# Tuning a minibinder against a metal dependent phosphohydrolase

The starting design is a 63-residue minibinder that rests two helices against strands and loops of a metal dependent phosphohydrolase from Candidatus Marinimicrobia.

Target: MSDIKVLVPLADGFEEIEAVTIIDMLRRAGAVVVSAGLHERQVTGGHEIRLETDALLDDVLNKSWDLIVLPGGSKGVENLLADTRILSLIRRHDKAGKEIGAICAAPRVLEKTGITKGRTLTIHPMQREYLKVSTVEDKAVVMSDRMITGRSAGAAMAFSLALISRLMGKDVAESVEKGVISGVRFDT

Starting design: NTPFSEEKIEFKFDLAKGLIRALKRKGLDTPEGREETIKEVLRRQLKREEDVEEMWRQIEKRL

A model of the two together, with the target as the first chain:
Amino acid sequence: MSDIKVLVPLADGFEEIEAVTIIDMLRRAGAVVVSAGLHERQVTGGHEIRLETDALLDDVLNKSWDLIVLPGGSKGVENLLADTRILSLIRRHDKAGKEIGAICAAPRVLEKTGITKGRTLTIHPMQREYLKVSTVEDKAVVMSDRMITGRSAGAAMAFSLALISRLMGKDVAESVEKGVISGVRFDT
Amino acid sequence: NTPFSEEKIEFKFDLAKGLIRALKRKGLDTPEGREETIKEVLRRQLKREEDVEEMWRQIEKRL
Repeated sequence: MSDIKVLVPLADGFEEIEAVTIIDMLRRAGAVVVSAGLHERQVTGGHEIRLETDALLDDVLNKSWDLIVLPGGSKGVENLLADTRILSLIRRHDKAGKEIGAICAAPRVLEKTGITKGRTLTIHPMQREYLKVSTVEDKAVVMSDRMITGRSAGAAMAFSLALISRLMGKDVAESVEKGVISGVRFDT
Repeated sequence: NTPFSEEKIEFKFDLAKGLIRALKRKGLDTPEGREETIKEVLRRQLKREEDVEEMWRQIEKRL
């Protein structure tokens, strides 16, 4: 049985609640999660928490993934938007029919790649105007085909459980939810 | 006889090569330093220290 492989790109300014929750919960589910720093393995979040990533982006850029998931953070998302490697990677991943997740401000990255037409997303309310061609719903988690979006840091657990349910099945997501005792619904 | 499929070993070997390249770019690649760096990343992905040691053995012999 092949591993479920997940890439989490991390830029300086990333949202710590979102990134850590995503990585933690997907690892609890049994996924092989690789965090990748854009330029260095030492990456500082928007609230001054430093992470040492598993890899550098350049060293995993040509690999295939079951999921690419983008954490938010205003500065972190600006850094992702500015990185053409990230934009190209997401376009290639979408063309391959693979799953994509983005939370908080990060759906802006999906919009910039041009893959969001005809899809329904959620986004941090303060960032809503950056989504020009997609339909926007103000919900904790929105799923549209292979694209899953989360509204904000407060939705990080629900978003992570939805990713697990989609990639690894509802029973695995329920097991993880019981283990963290979140009380969060994720039946989408 | 290893508990890992060839696909799992190949994925971790590719990550390890990336870590070695990063160490070389900084002038920090030594046999002891590369083992330590690679095992640290392996511990983030494998639950048991025995599995970390076995995966390292598989990676090392391919280096």

On binder helix 1, Phe11 sits among target Lys5, Val32, Val34, Lys63 and Trp65, flanked by salt bridges. On helix 2, Arg44 pairs with target Glu52 and Asp54. All structures and binding effects here are computed rather than measured. Each mutant is built on the best design so far, the incumbent, and substitutions always refer to the binder.

## 1. P3K+L15I+Q45N

Binder Pro3 has no stable partner, Leu15 leans on target Val34, and Gln45 grazes target Val32, Val33 and Val34. The predicted verdict: an improved binder, which becomes the incumbent.

Lys3 stays free and Ile15 keeps leucine's contact. Asn45 packs against target Val32 and hydrogen-bonds to Arg27 and the Val33 backbone, while the binder's Arg44 backbone also bonds to target Arg27. The shorter amide may fit this strand better, though its effect isn't isolated.

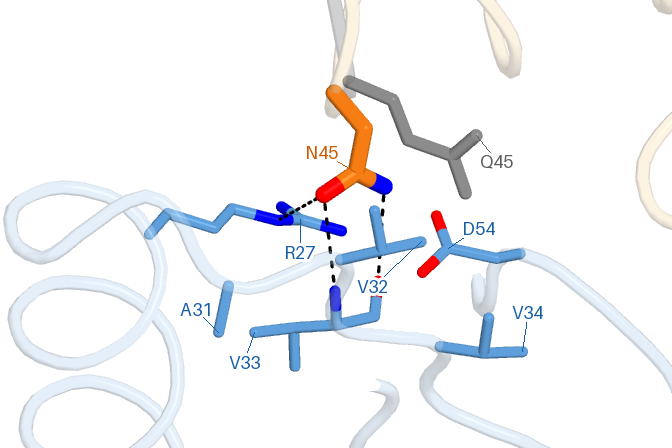
Q45N, with the old side chain gray, the new one orange, and target residues including Arg27, Val32 and Val33 blue. The close-ups each come from a single predicted structure, whose polar contacts are dashed; the description keeps to bonds found in a majority of the models.

## 2. A22E+N45H

Binder Ala22 only brushes target Leu56, while Asn45 engages target Arg27, Val32 and Val33. This pair is expected to strengthen the complex, and it carries forward.

Glu22 forms a salt bridge with target Arg41. His45 keeps the valine contacts and adds a hydrogen bond to target Asp54, although both bonds to target Arg27 go. The new charge pair plausibly helps, but either substitution could be responsible.

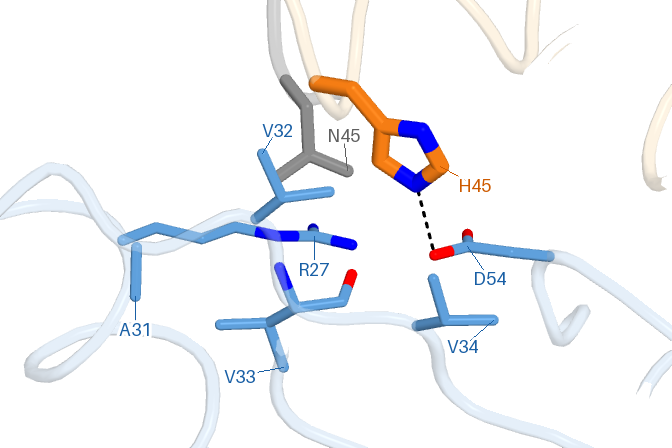
N45H beside target Arg27, Val32, Val33 and Asp54.

## 3. D14N+I15A+E22K+H45S

Binder Asp14 and Glu22 pair with target Lys63 and Arg41, Ile15 lies near target Val34, and His45 bonds to target Val33 and Asp54. When these substitutions enter the incumbent, predicted binding declines sharply.

No reliable pose emerges. Removing two salt bridges, putting lysine beside an arginine and shrinking two side chains could all contribute.

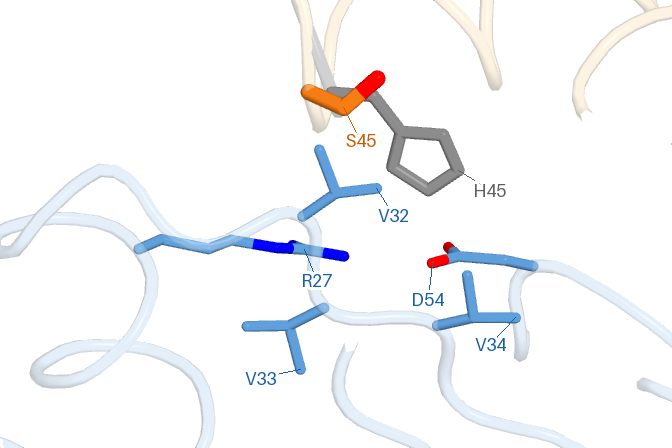
H45S overlaid on the earlier pose, near target Val32, Val33 and Asp54.

## 4. K8N+D14Q+K47R

Binder Lys8 pairs with target Asp3 and bonds to the Met1 backbone. Binder Asp14 pairs with target Lys63, and Lys47 skims target Arg27. What this set does to modelled binding is weaken it.

Asn8 and Gln14 still touch target Asp3 and Lys63, but neutral amides cannot form salt bridges. A new hydrogen bond from Arg47 to the target's Arg27 backbone apparently doesn't compensate.

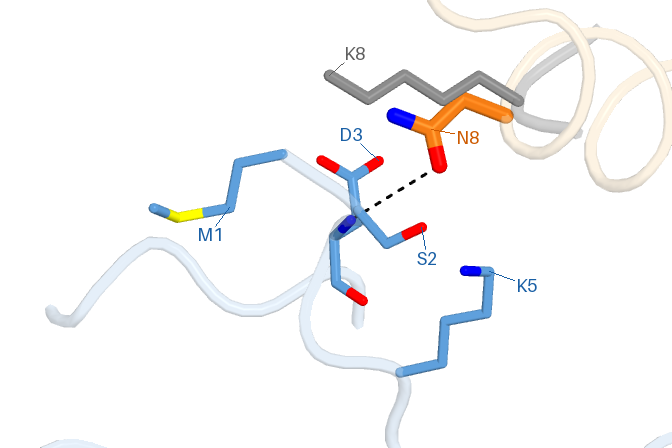
K8N beside target Met1, Asp3 and Lys5.

## 5. L19Q+E22W

Binder Leu19 and Glu22 both lie against target Arg41, the glutamate also pairing with its charge. Against the incumbent, this mutant likely loses on binding, by a wide computed margin.

Its placement is uncertain. A reasonable guess is that the arginine misses having both a nonpolar neighbor and a countercharge.

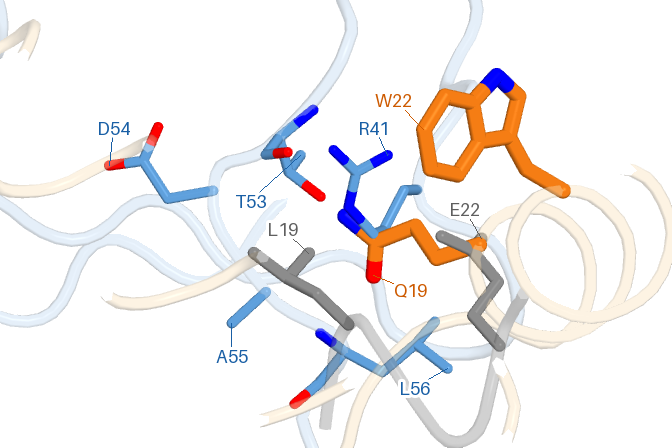
L19Q+E22W overlaid on the earlier pose, near target Arg41 and Leu56.

## 6. E7Y+K8Y

Binder Glu7 and Lys8 form salt bridges with target Lys5 and Asp3, respectively. Applied to the incumbent, the tyrosines are predicted to disfavor binding strongly.

Both rings meet target Lys5, with Tyr7 also bonding to the target's Ser64 backbone and Tyr8 reaching target Val32. Binder Ile15 gains target Ala55 and Val60. Losing the polar links to the target's N-terminal segment may outweigh this extra packing.

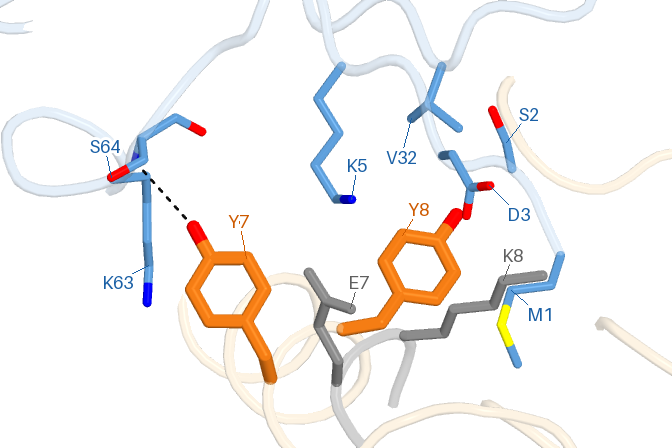
E7Y+K8Y among target Asp3, Lys5, Val32 and Ser64.

## 7. F11L+D14E+E22Y+H45N

Binder Phe11 nestles among target Lys5, Val34, Lys63 and Trp65. Binder Asp14 and Glu22 hold their salt bridges, and His45 bonds to target Val33 and Asp54. The computed verdict: an impaired binder.

Leu11 reaches only the lysines, and both salt bridges disappear, although Tyr22 bonds to target Glu40 and binder Lys26 pairs with it. Asn45 keeps target Val32 and Val33 but loses Asp54. Thinner packing at position 11 and the lost bridges are plausible causes.

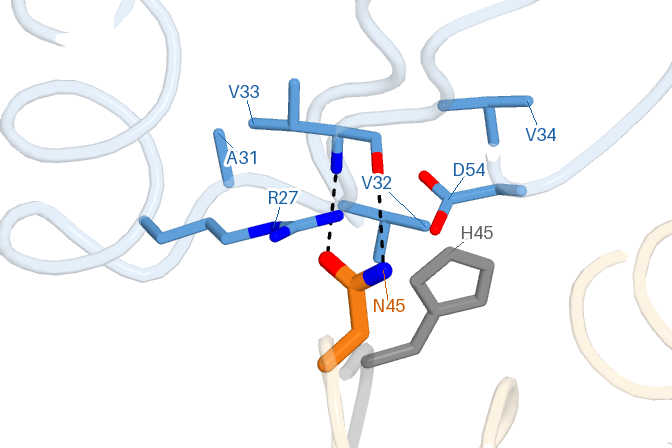
H45N near target Val32, Val33 and Asp54.

## 8. D14Y+L19W+R44N+K47N

Binder Asp14, Leu19 and, faintly, Lys47 touch target Lys63, Arg41 and Arg27, respectively. Binder Arg44 bridges target Glu52 and Asp54 and bonds to the Glu52 and Thr53 backbone. Expect a much weaker modelled complex from this set.

There is no trustworthy pose to inspect. Asparagine lacks arginine's reach and charge, making R44N one suspect among four.

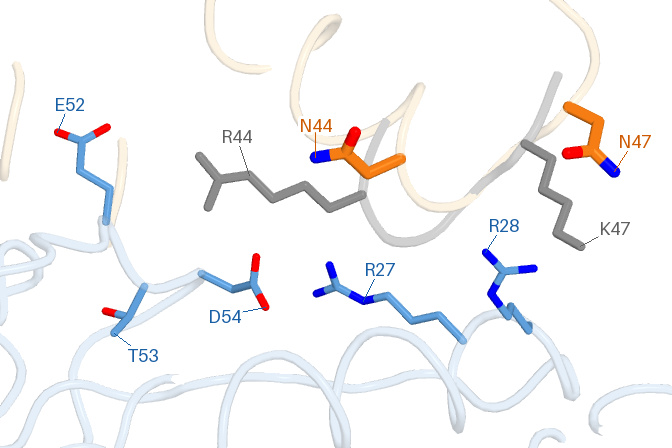
R44N+K47N with target Arg27, Glu52, Thr53 and Asp54.

## 9. E7Y+F11H

Binder Glu7 pairs with target Lys5, and Phe11 covers the patch around target Val34 and Trp65. When both are replaced, predicted binding falls steeply.

The mutant cannot be placed with confidence. Histidine is smaller and more polar than phenylalanine and probably suits that patch poorly, though E7Y also removes a charge.

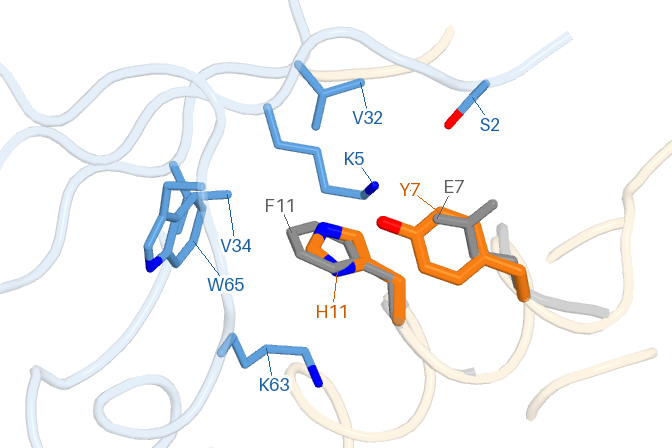
E7Y+F11H overlaid on the earlier pose, near target Lys5, Val34 and Trp65.

## 10. K8N+K12F+L28Q+H45N

Binder Lys8 engages target Met1 and Asp3, Lys12 scarcely reaches target Val32, Leu28 has no stable partner, and His45 bonds to target Val33 and Asp54. Against the incumbent, this mutant is predicted to win on binding, so all four substitutions carry forward.

Phe12 packs against target Met1 and Val32. Asn8 touches target Met1 and hydrogen-bonds to Asp3 and Lys5, while binder Asn45 regains target Arg27. Gln28 stays free. Binder Phe4 also meets target Met1, and binder Glu7 loses its salt bridge.

K8N and H45N each appeared in a losing mutant, so context seems to matter. A nonpolar cluster around target Met1 may make the difference.

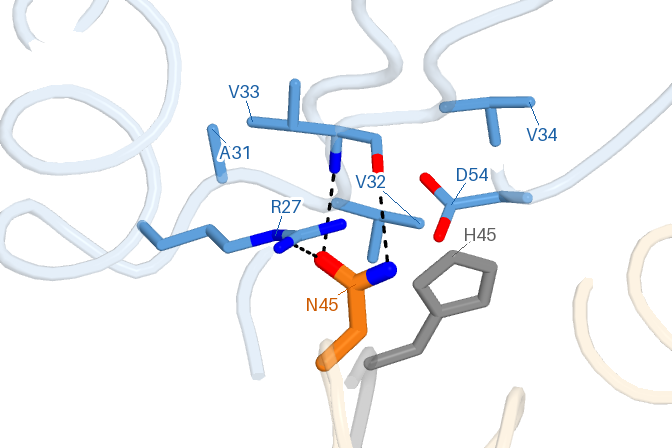
H45N beside target Arg27, Val32 and Val33.

## 11. N8K+F12V+E22W

Binder Asn8 and Phe12 share target Met1, and Glu22 pairs with target Arg41. The effect of this trio on predicted binding is to weaken it.

Lys8 restores the salt bridge to target Asp3, but Val12 has no lasting contact, and binder Phe4 and Leu46 release target Met1. Trp22 lies against target Arg41 and Leu56 without a charge pair. The dismantled cluster probably explains part of the loss.

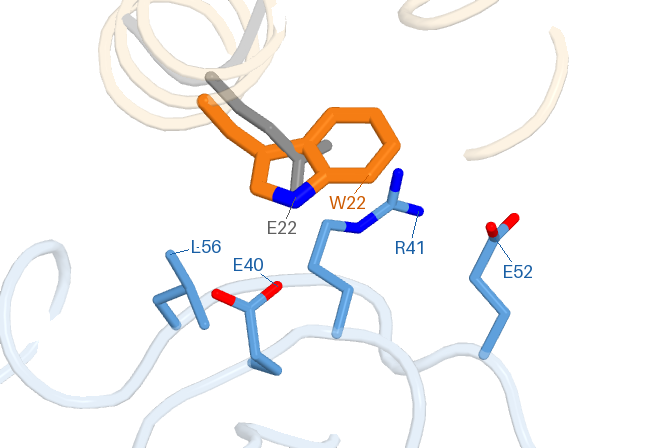
E22W near target Arg41 and Leu56.

## 12. F11Y+F12W+R21K+L46F

Binder Phe11 covers target Val32 and Val34, Phe12 and Leu46 touch target Met1, and Arg21 pairs with target Asp59. Applied to the incumbent, these substitutions disfavor computed binding.

Lys21 keeps the bridge. Tyr11 bonds to the target's Ser64 backbone but leaves both valines, and neither Trp12 nor Phe46 holds target Met1. The larger side chains seem to fit less well.

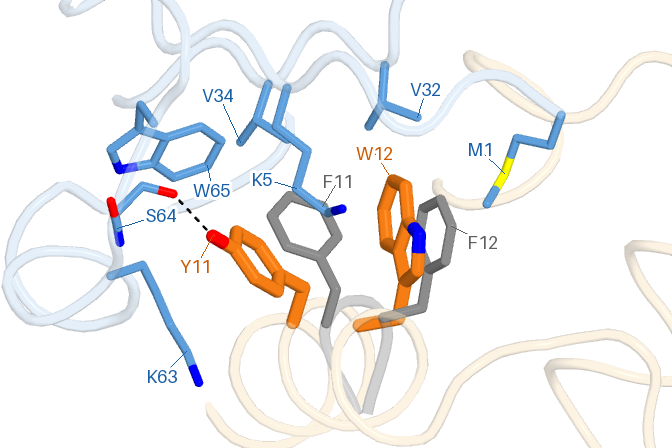
F11Y+F12W among target Met1, Val32, Val34 and Ser64.

## 13. D14E+R21K+E40M+K47M

Binder Asp14 and Arg21 pair with target Lys63 and Asp59. Binder Glu40 sits near the like-charged target Glu52, and Lys47 brushes target Arg27 and Arg28. The verdict, as predicted: a poorer binder.

Glu14 touches target Lys63 without a salt bridge, Lys21 keeps its pairing, and the methionines make little or no contact. As in mutant 7, glutamate may be too long at position 14, and relieving the repulsion at 40 doesn't rescue the set.

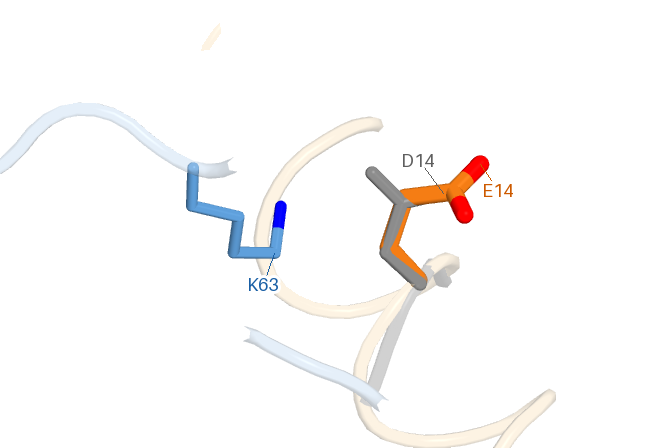
D14E beside target Lys63.

## 14. L19Q+R21E

Binder Leu19 rests on target Arg41, and Arg21 pairs with target Asp59. This pair of substitutions is expected to weaken the complex greatly.

Gln19 makes only glancing contact, Glu21 has no stable partner, and binder Arg44 loses its bond to the target's Glu52 backbone. Charge reversal near an aspartate likely compounds the lost packing.

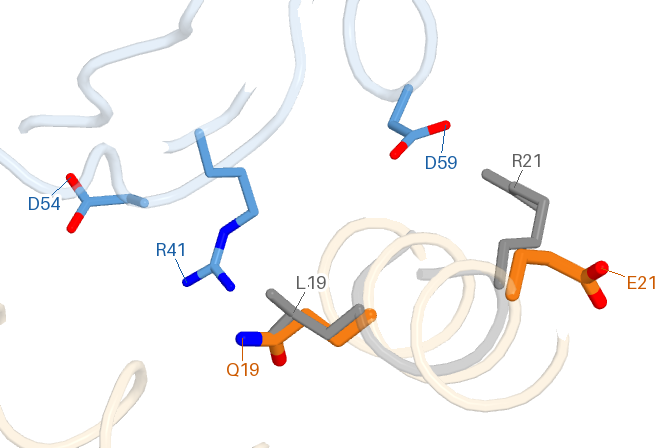
L19Q+R21E with target Arg41, Asp54 and Asp59.

## 15. N8R+V41Y

Binder Asn8 contacts target Met1, Asp3 and Lys5, while binder Val41 sits against target Asp54. When these substitutions are introduced, modelled binding drops a long way.

Arg8 pairs with target Asp3 and Tyr41 still touches target Asp54. However, binder Phe4 and Phe12 lose target Met1, and Arg44 loses its bond to the target's Glu52 backbone. The added bulk may displace these neighbors.

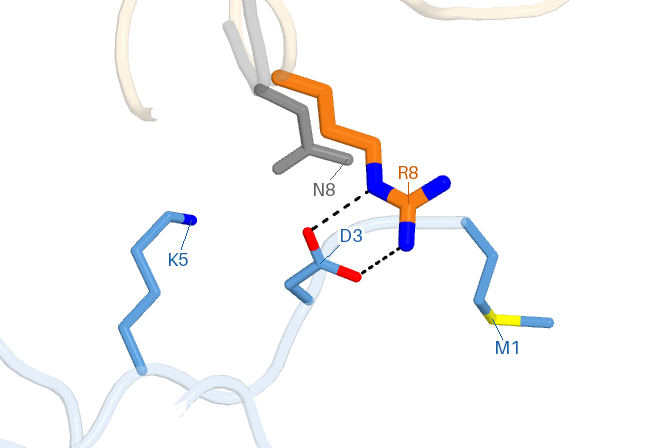
N8R beside target Met1, Asp3 and Lys5.

## 16. F11V+F12L+I15E+R25H

Binder Phe11, Phe12 and Ile15 together cover target Met1, Val32, Val34 and Trp65, while binder Arg25 grazes target Leu56. What this set does to predicted binding is weaken it severely.

No dependable pose results. Removing both rings and placing a charge by target Val34 would plausibly undo the nonpolar center of the interface.

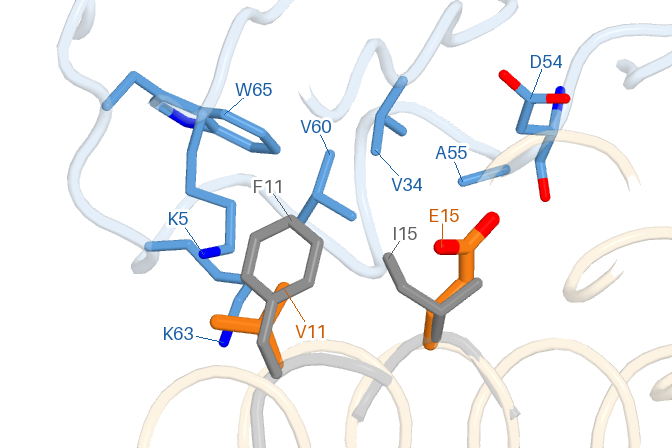
F11V+I15E overlaid on the earlier pose, near target Val34, Val60 and Trp65.

## 17. R25F+R44L

Binder Arg25 hardly reaches target Leu56, whereas Arg44 grips target Glu52, Thr53 and Asp54. Against the incumbent, this mutant is expected to lose heavily on binding.

Phe25 finds no stable partner, and Leu44 only leans on target Arg27. Losing the salt bridges and hydrogen bonds of Arg44 is the likeliest cause, consistent with mutant 8.

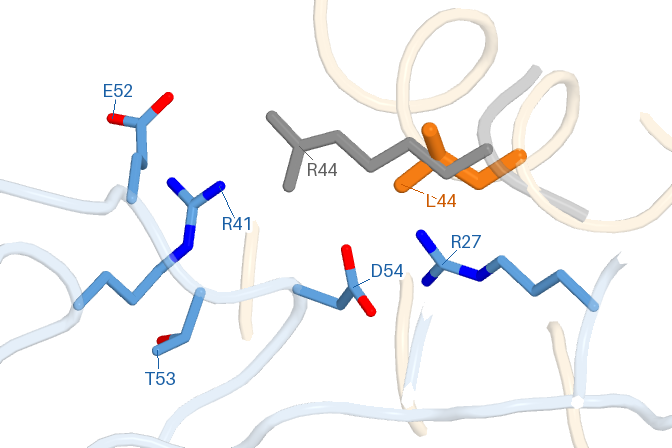
R44L among target Arg27, Glu52, Thr53 and Asp54.

## What this target wants

The best design is mutant 10, with a confidently modelled interface and far better predicted binding than the start. It carries P3K+K8N+K12F+L15I+A22E+L28Q+Q45N.

Final design: NTKFSEENIEFFFDIAKGLIRELKRKGQDTPEGREETIKEVLRRNLKREEDVEEMWRQIEKRL

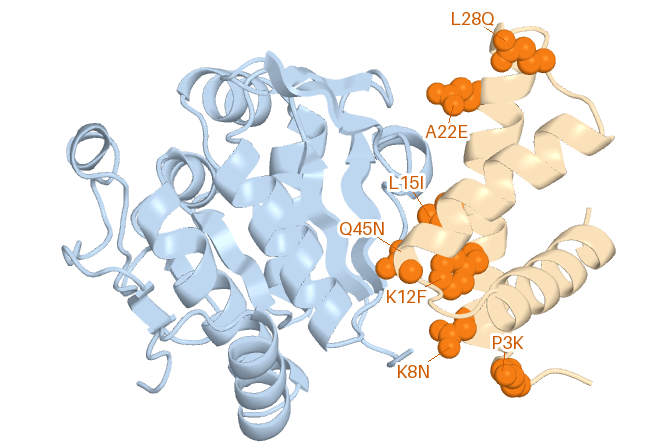
The final complex, with the target pale blue, the binder pale orange and side chains that differ from the start as orange spheres.

Every mutant changes several residues, so preferences at single positions are inferences. The predictions favor a nonpolar center, with binder Phe11, Phe12 and Ile15 covering target Met1, Val32, Val34 and Trp65, helped by binder Phe4 and Leu46. Nearby, they favor compact hydrogen-bonding residues: Asn8 when Phe12 is present, and asparagine or histidine at binder position 45.

Around that center, they favor complementary charges: binder Arg44 for target Glu52 and Asp54, Asp14 for target Lys63, Arg21 for target Asp59, and Glu22, backed by nonpolar Leu19, for target Arg41. They disfavor shrinking the central rings or making them polar, adding bulk at binder positions 8 and 41, and removing or reversing those paired charges.